# Tuning a nanobody against a phosphoribulokinase/uridine kinase domain

The target is a phosphoribulokinase/uridine kinase domain-containing protein from Alphaproteobacteria: MRVSQETKGFIATDALIDRLRARQDIRLIGIDGLPVSGKSTLADRLIKSFDADVIYLDDFVLPQNAWPEPIKPRFPFPYMRHAAFFEAVETLAQSGACRYQLYDWEAGALGPWKEIRLGEKLIVVEGVSALAERLAPLYDLKVWIESDAATTLQASLDRGVGAWERQWRDLFMPSVERYMETRPLERADIVVPGRGA

The starting nanobody, numbered sequentially along its chain, is: QVQLQESGGGLVQAGGSLRLSCTASGRTSIIKSIGWFRQAPGKEREFVATVDWSDGSTDYADSVKGRFTISRDNAKNTVYLQMNSLKPEDTAVYYCAAERKSIFYPPGEYAYWGQGTQVTVSS

The predicted pose of the binder on its target:
């Protein structure tokens, strides 16, 4: 379903799931939103409801030994294998299948290969930048998870202060802000309320 | 994707003990830590305890230190909360939650949550 910009409204997760049960033509969904917005929660619901398979941006971490020195905020994110992420989604949409390497969190390195095929399961692409300009036209449905960025950052700081606080403040969030300048919400078909919204 | 299932809740007399379990399934290799939170009626959800999945380090809320012990059994993908010397103030729904290994998820943020288990401590 396509919602005009003037009538784009919030749709609860349960209502979205009900609408998807009526739509056999939706095979590839993009889910985007700010960090800690609830994207994973929607993805989990789709896995439970439809046996969906998921391409997570979080599986495309660039191993830290390959990060630029110095590393500075930008989009595409310098700490991610964004070219591989874009290629995986583009190849899936254009050719019906893709392969990509996961990130092995224990080894801090690239891990096993994963294959995804259209036609067998609902496929979800989930992550900050899923609705990037080059990817957005490829999806059958484009979902934005609305959240309060200030609430998200404050909740993170209130719960966890550690070695990553400087990187969150100086690298990750400024990089996400560069992505937000491309106005990904405007590319969405629907908005689902997330954290703080 | 990680799924969490709590068990072990129930009714117990003040001064008694109870052991909660949280079993993780799905993509457990991305778990950084598992913790317990609780929510009493009309109150905000509060942190109780956490254990790091890889190195076993633990942390506790001040209100439960010395009475509660969190532990893990990675072979069973299970975390336990041993609750001793229970007080009526411990009455709450107890949730387990998992922190994921991700630079897109801030430290101390829990991405996955169980459905909760009721603990009731009678006086």
């Amino acid at each position: 379903m396509r919602v005009s910009q003037e009538t784009k409204g919030f749709i609860a997760t349960d209502a979205l799931i009900d609408r998807l049960r009526a739509r056999q033509d939706i095979r590839l969904i993009g889910i985007d939103g700010l960090p800690v917005s609830g994207k994973s929660t929607l993805a989990d619901r789709l896995i439970k409801s439809f046996d969906a398979d998921v391409i997570y941006l979080d599986d495309f971490v660039l191993p830290q030994n390959a990060w630029p020195e110095p590393i500075k905020p930008r989009f595409p994110f310098p700490y991610m294998r964004h070219a591989a992420f874009f290629e995986a989604v583009e190849t899936l949409a254009q050719s019906g299948a893709c392969r990509y390497q996961l990130y092995d969190w224990e080894a801090g390195a690239l891990g096993p290969w994963k294959e995804i095929r259209l036609g067998e399961k609902l496929i979800v692409v989930e992550g900050v930048s899923a609705l990037a300009e080059r990817l957005a036209p490829l999806y059958d449905l484009k979902v934005w998870i609305e959240s309060d960025a200030a609430t998200t950052l404050q909740a993170s700081l209130d719960r966890g202060v550690g070695a990553w606080e400087r990187q969150w403040r100086d690298l990750f969030m400024p990089s996400v802000e560069r992505y937000m300048e491309t106005r990904p919400l405007e590319r969405a078909d629907i908005v689902v309320p997330g954290r703080g919204a | 994707q990680v799924q969490l299932q709590e068990s072990g809740g129930g009714l117990v007399q003040a001064g008694g003990s109870l052991r909660l379990s949280c079993t993780a399934s799905g993509r457990t290799s991305i778990i950084k830590s598992i913790g317990w939170f609780r929510q009493a009626p009309g109150k905000e959800r509060e942190f109780v305890a956490t254990v790091d999945w890889s190195d076993g380090s633990t942390d506790y809320a001040d209100s439960v230190k010395g009475r509660f012990t969190i532990s893990r059994d990675n072979a069973k993908n299970t975390v336990y909360l041993q609750m001793n010397s229970l007080k009526p103030e411990d009455t709450a729904v107890y949730y387990c939650a998992a922190e994921r290994k991700s630079i897109f998820y801030p430290p101390g943020e829990y991405a996955y949550w169980g459905q909760g288990t009721q603990v009731t401590v009678s006086s």

Every structure and outcome here reflects a computer model's picture of the interface, and none comes from a laboratory measurement.

## 1. Position 112

What does Y112->T do in the nanobody's CDR3 loop? The candidate is predicted to bind more tightly and becomes the incumbent, the design to beat. The starting design cannot be placed reliably on the target, whereas this one can. T112 only grazes the target's helical D44 and K48, so the smaller side chain may help by removing an obstacle.

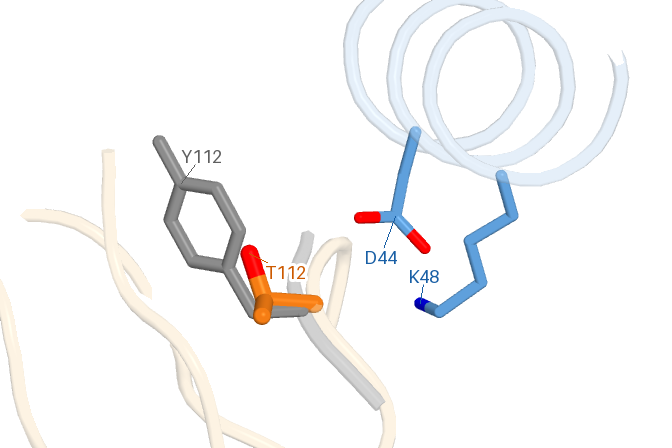
Y112->T near target D44 and K48, with the old binder laid onto the new pose, the old side chain gray, the new one orange and target residues blue. Here and below, any dashes link polar atoms that lie close in one sampled model; the description keeps to bonds found in a majority of the models.

## 2. Positions 29 and 101

How do S29->R in CDR1 and K101->T in CDR3 fare? Predicted affinity is far lower, and the incumbent stays. Binder K101 rests against target W105, which S29 also brushes. The candidate has no dependable pose, so contacts cannot show which change is responsible.

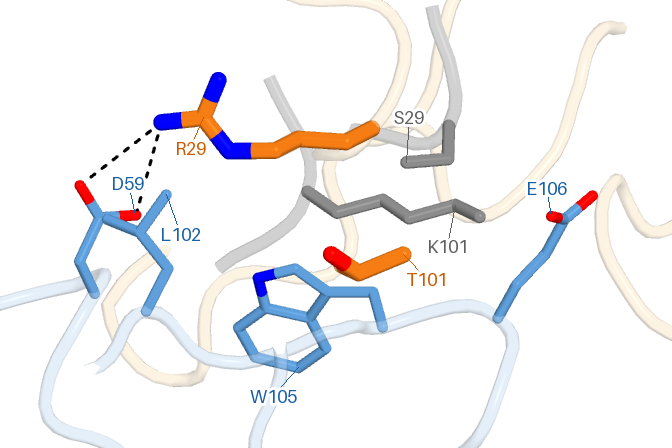
S29->R and K101->T with target D59, L102, W105 and E106.

## 3. Positions 104 and 105

What follows from F104->Y and Y105->R in CDR3? The pair is predicted to boost binding, and both changes are kept. Binder F104 lies against target F77, Y79, M80 and F172. Tyrosine retains Y79 and F172, trades the others for P35, W168 and V176, and hydrogen-bonds to Y79. A ring with a polar tip plausibly suits this largely nonpolar pocket.

Binder R105 packs against target W164, while the old tyrosine only skims W168. Either change could contribute.

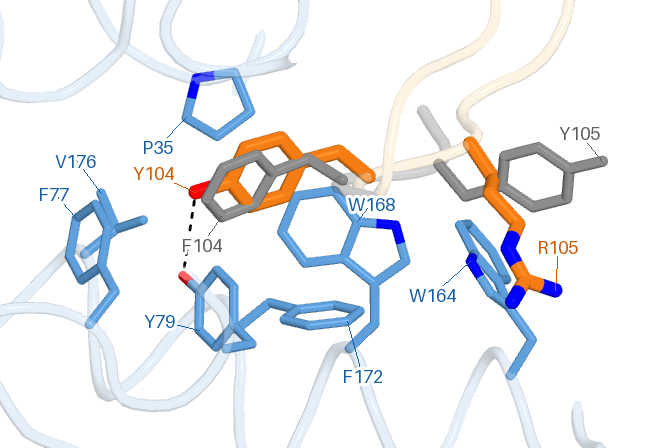
F104->Y and Y105->R with target P35, F77, Y79, W164, W168, F172 and V176.

## 4. Positions 27 and 29

How does CDR1 respond to R27->H and S29->E? The predicted effect is strongly negative, and neither is kept. Binder R27 forms a salt bridge with target D59 and leans on L102, but the shorter, mostly neutral histidine hardly reaches either. Binder E29, like the serine, just brushes target W105. Giving up contacts while adding negative charge toward an acidic surface may explain the drop.

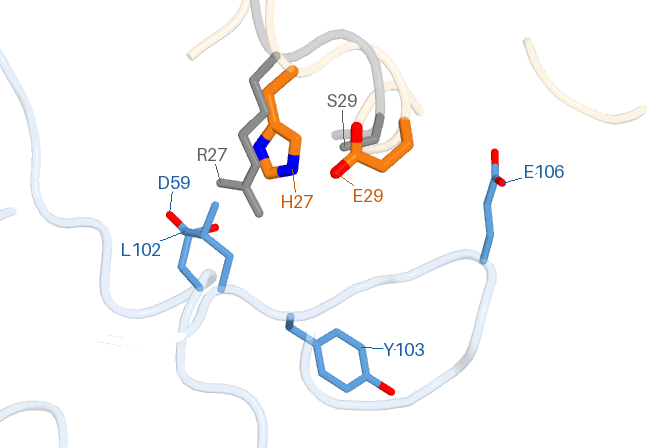
R27->H and S29->E with target D59, L102, Y103 and E106.

## 5. Positions 103 and 110

What happens with I103->M and Y110->N in CDR3? The candidate ranks lower and is set aside. Binder I103 nestles among target V61, W67, Y79, M80 and F172. Methionine loses W67 and M80 and gains W164, while binder Y104 loses target W168. Position 110 stays peripheral, near target T41. The longer, more flexible methionine may fit less well, though its effect is not isolated.

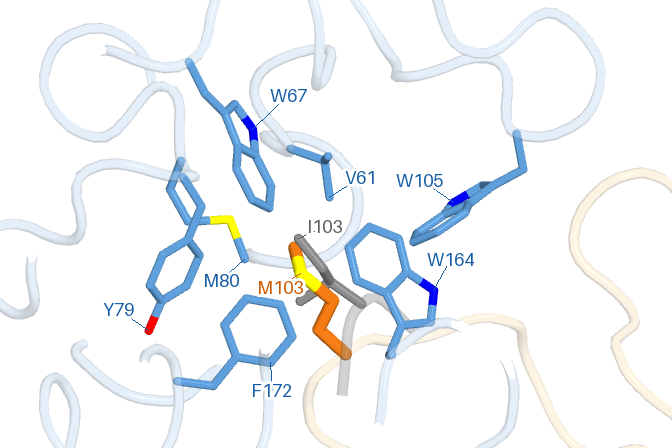
I103->M with target V61, W67, Y79, M80, W164 and F172.

## 6. Positions 101 and 104

Where do K101->M and Y104->F, both in CDR3, leave the design? It is predicted to bind more weakly, so the incumbent holds. Binder M101 packs against target W105 as lysine does. Phenylalanine, lacking the hydroxyl, loses the hydrogen bond to target Y79 and exchanges P35, W168 and V176 for V61 and M80. That suggests the hydroxyl helps seat the ring.

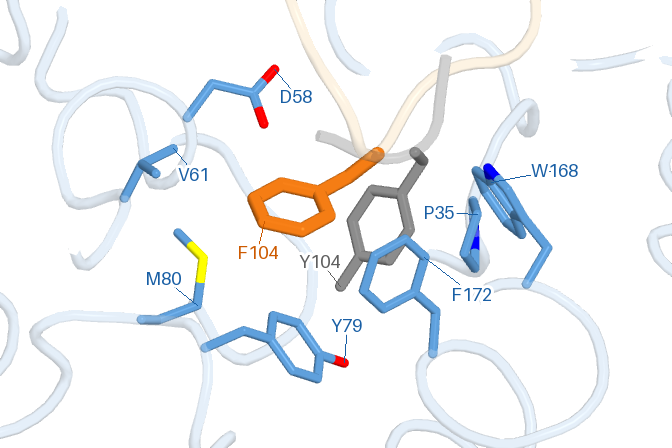
Y104->F with target P35, V61, Y79, M80, W168 and F172.

## 7. Positions 101 and 104

And if Y104->F comes with K101->I? Predicted affinity is lower, and both are dropped. Binder I101 preserves the contact with target W105, but F104 again lacks the bond to target Y79, and binder I103 slips off V61 and Y79. Candidates 6 and 7 together point toward the missing hydroxyl, although both also remove lysine's charge.

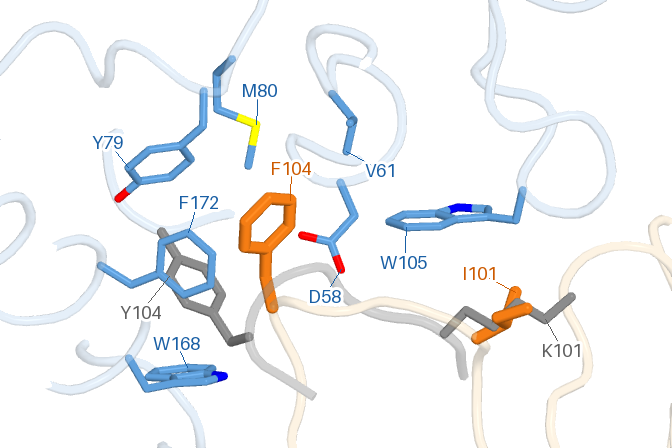
Y104->F and K101->I with target V61, Y79, M80, W105, W168 and F172.

## 8. Position 102

What does S102->D do on its own in CDR3? It is predicted to diminish binding sharply and is rejected. Serine hydrogen-bonds to target D58, whereas aspartate puts one negative charge beside another. The pose shifts, and binder R100 loses its salt bridge to target D59. Repulsion is the likely cause.

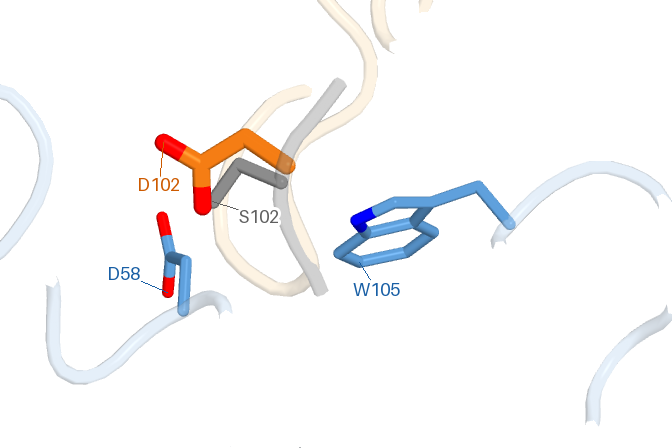
S102->D with target D58 and W105.

## 9. Positions 27, 103 and 106

What comes of R27->Y in CDR1 with I103->V and P106->V in CDR3? The candidate ranks higher, and all three enter the incumbent. Binder Y27 gives up arginine's salt bridge to target D59, but packs against L102, Y103 and P112 and hydrogen-bonds to the backbone of Y103 and D104.

Binder V103 keeps target Y79, M80 and F172, losing V61 and W67. Binder V106 meets target V36, S156 and W168, where proline has no lasting contact. The new packing may outweigh the losses, but the credit cannot be divided.

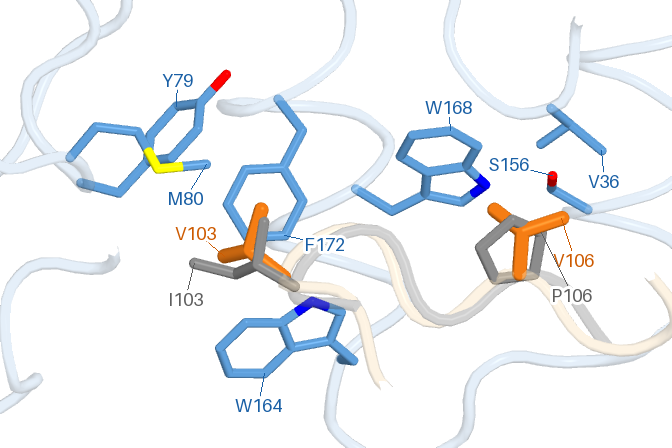
I103->V and P106->V with target V36, Y79, M80, S156, W168 and F172.

## 10. Position 53

What is the effect of W53->R in CDR2? Predicted affinity is about the same, and the incumbent remains. Tryptophan scarcely touches target E106, while arginine forms a salt bridge with it. An ion pair at the edge of an interface may gain little over contact with water.

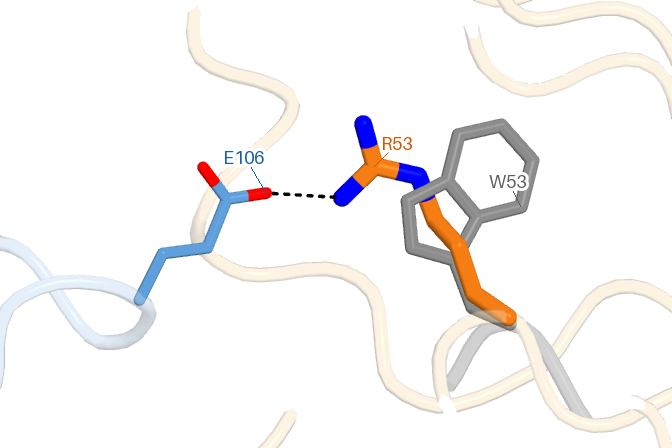
W53->R with target E106.

## 11. Positions 105 and 109

How do R105->Y and E109->D play out in CDR3? The predicted effect is positive, and both are carried forward. Binder position 105 regains its original tyrosine, giving up target W164 for light contact with V161 and W168. The shorter D109 settles against target V36, where glutamate only skirts V36, G38 through T41, and R195.

Elsewhere, binder R100 gains a salt bridge and S102 a hydrogen bond to target D58, and binder V103 reaches target V61. The benefit may come from a better-seated loop.

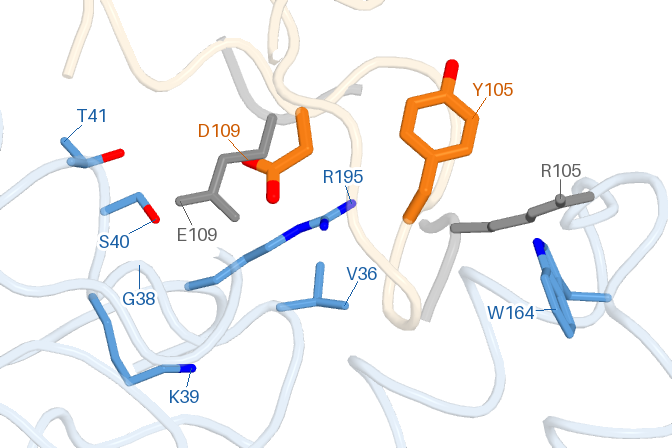
E109->D and R105->Y with target V36, G38, K39, S40, T41, W164 and R195.

## 12. Position 102

What happens when CDR3 takes S102->W? The candidate is predicted to bind far more weakly and is discarded. Tryptophan presses against target S40 and D58 in place of serine's hydrogen bond. Binder R100 loses its salt bridge, packing and backbone hydrogen bond with D58, which suggests that the large ring crowds it out.

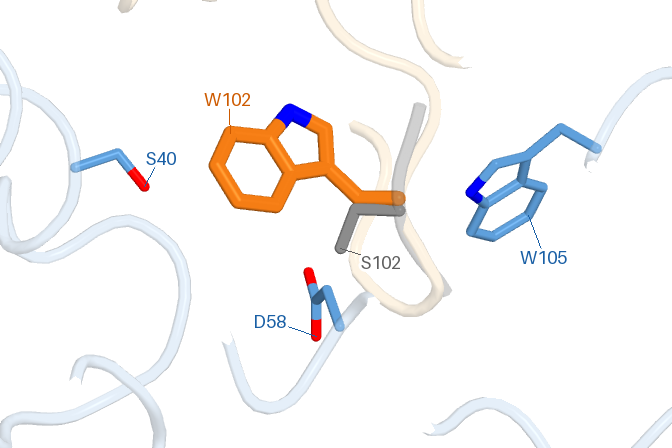
S102->W with target S40, D58 and W105.

## 13. Positions 103, 105 and 109

What about V103->S, Y105->H and D109->V in CDR3? The candidate ranks far lower, and none is kept. In the incumbent, V103 rests on target V61, Y79 and F172, Y105 is peripheral, and D109 meets target V36. A polar serine may suit the greasy site at 103 poorly, but with no reliable pose the contacts cannot settle the cause.

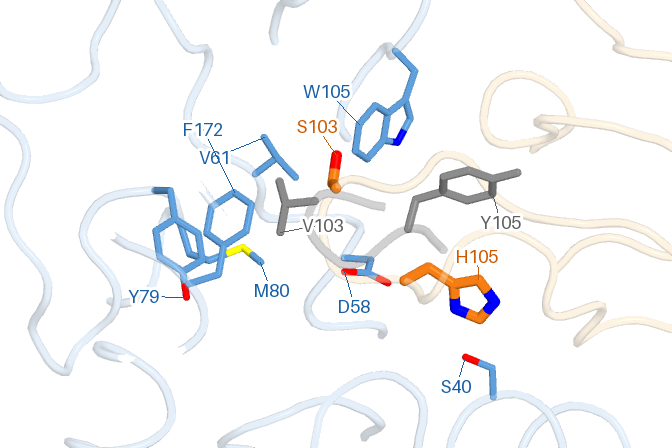
V103->S and Y105->H, laid onto the earlier design's pose, with target S40, D58, V61, Y79, M80, W105 and F172.

## 14. Positions 103 and 106

How does CDR3 handle V103->W and V106->L? Predicted affinity is much lower, leaving the incumbent in place. Binder W103 keeps valine's partners, adds target W67, M80, W105 and W164, and hydrogen-bonds to the Y79 backbone. Binder L106 keeps target V36 and S156 but loses V161.

The added contacts do not explain the outcome. Extra bulk may disturb the fit, since binder framework residues Q1 and W113 lose hydrogen bonds to target A52 and D44, respectively.

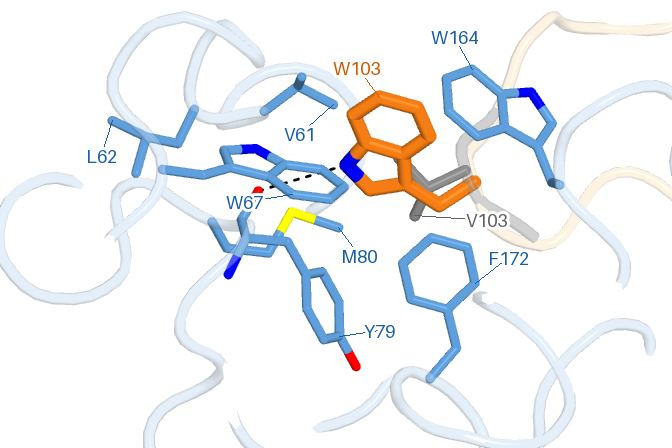
V103->W with target V61, W67, Y79, M80, W164 and F172.

## 15. Positions 27 and 30

What do Y27->A and I30->D do in CDR1? They are predicted to diminish binding greatly, and both are dropped. Alanine loses the tyrosine's packing and backbone bonds around target L102, Y103, D104 and P112. Binder I30 packs against target W105, while aspartate sits near the like-charged D59. Either change could be costly.

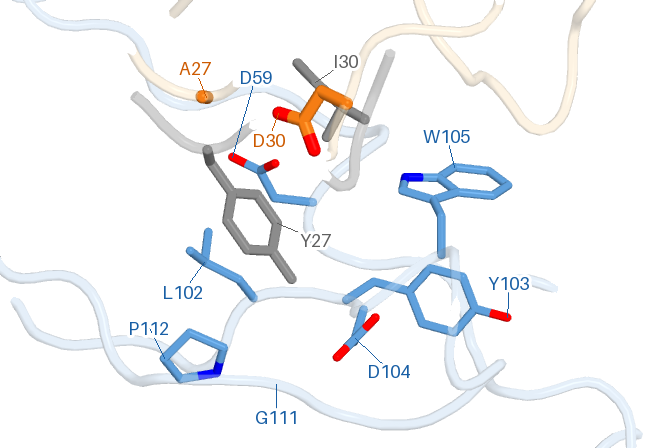
Y27->A and I30->D with target D59, L102, Y103, D104, W105 and P112.

## 16. Positions 102 and 109

What results from S102->D with D109->P in CDR3? The predicted effect is strongly negative, and the incumbent stands. Binder D102 again faces target D58, and R100 loses its packing and backbone bond there. Binder P109 leaves target V36 and only grazes G38, S40, T41 and R195. Candidate 8 suggests that the aspartate alone could account for the drop.

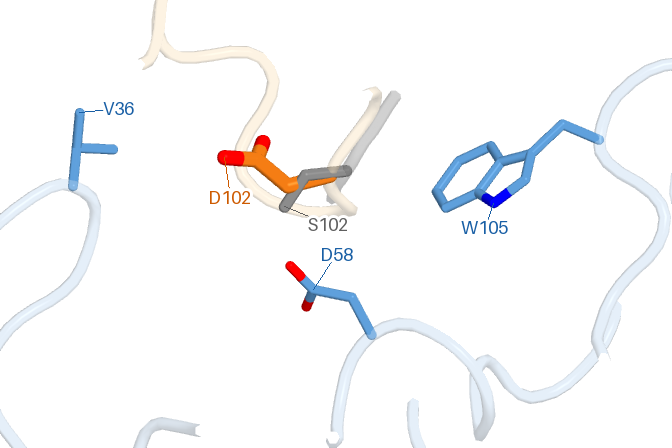
S102->D with target V36, D58 and W105.

## 17. Position 102

What does S102->G do in CDR3? The candidate ranks about level with the incumbent, which is retained. Glycine makes only faint contact with target D58 and W105. The serine's hydrogen bond and binder R100's salt bridge to D58 both go, while binder D109 gains a salt bridge to target R195. Being small and uncharged seems to matter more at 102 than the hydrogen bond does.

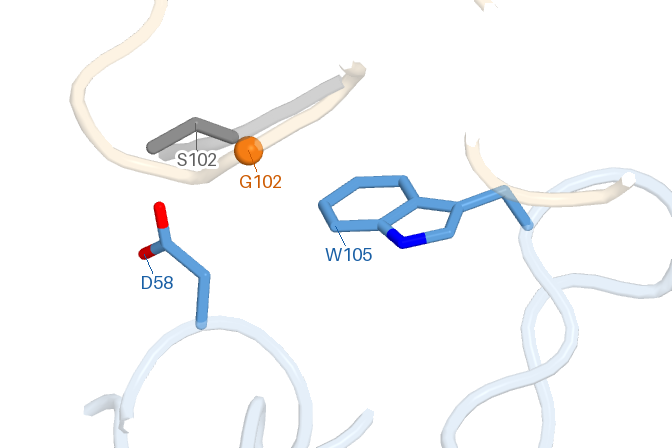
S102->G with target D58 and W105.

## 18. Positions 102, 107 and 110

How do S102->N, P107->Q and Y110->I fare in CDR3? The candidate is predicted to bind much more weakly and is not adopted. Binder N102 packs against target W105 instead of bonding to D58. Binder Q107 loses proline's contact with target V161, and I110 moves from near target T41 onto W168. The pose shifts, and binder Q1 loses its bonds to the target backbone. A larger residue at 102 or the loss of a rigid proline may reshape the loop.

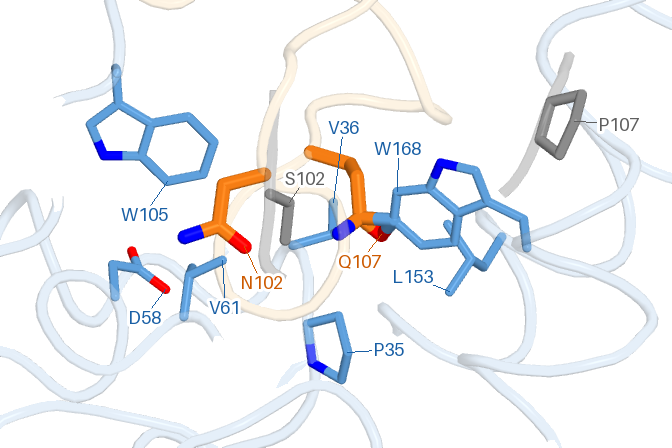
P107->Q and S102->N, with the old binder laid onto the new pose, near target P35, V36, D58, V61, W105 and W168.

## What this target favors

The best design is candidate 11, which ranks far higher than the start and has a confidently predicted interface. It carries R27->Y, I103->V, F104->Y, P106->V, E109->D and Y112->T.

Its sequence is: QVQLQESGGGLVQAGGSLRLSCTASGYTSIIKSIGWFRQAPGKEREFVATVDWSDGSTDYADSVKGRFTISRDNAKNTVYLQMNSLKPEDTAVYYCAAERKSVYYVPGDYATWGQGTQVTVSS

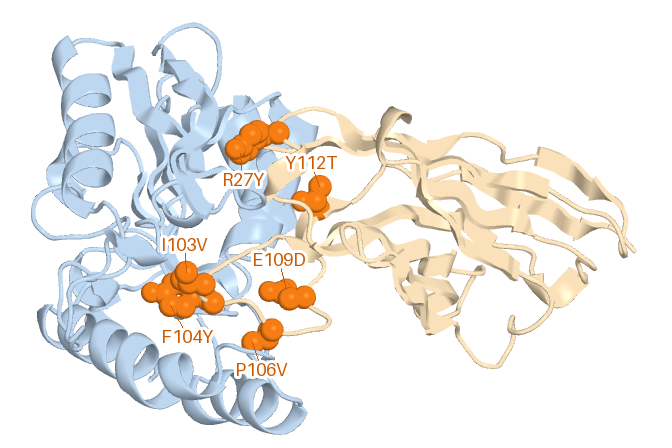
The final complex, with the target pale blue, the binder pale orange and side chains that differ from the start as orange spheres.

The predictions favor a CDR3 that fills the target's nonpolar surfaces with moderately sized side chains. They prefer tyrosine at binder 104, packed among target P35, Y79, V128, W168, F172 and V176 and hydrogen-bonded to Y79. Valine or isoleucine suits binder 103, against target V61, Y79 and F172. Binder V106, P107 and D109 cover the area around target V36, S156 and V161, and the small T112 rests on target D44.

At the target's acidic D58 and D59, the favored arrangement is arginine at binder 100 with serine or glycine at 102. Nearby, binder I30 and K101 pack against target W105, and tyrosine at binder 27 grips the strand around target Y103. Framework residues Q1 and W113 add hydrogen bonds along the edge.

The predictions most clearly disfavor negative charge or a large ring at binder 102. With less certainty, because the changes come in groups, they also disfavor acidic residues at 29 and 30, alanine or histidine at 27, serine, methionine or tryptophan at 103, and loss of the hydroxyl at 104.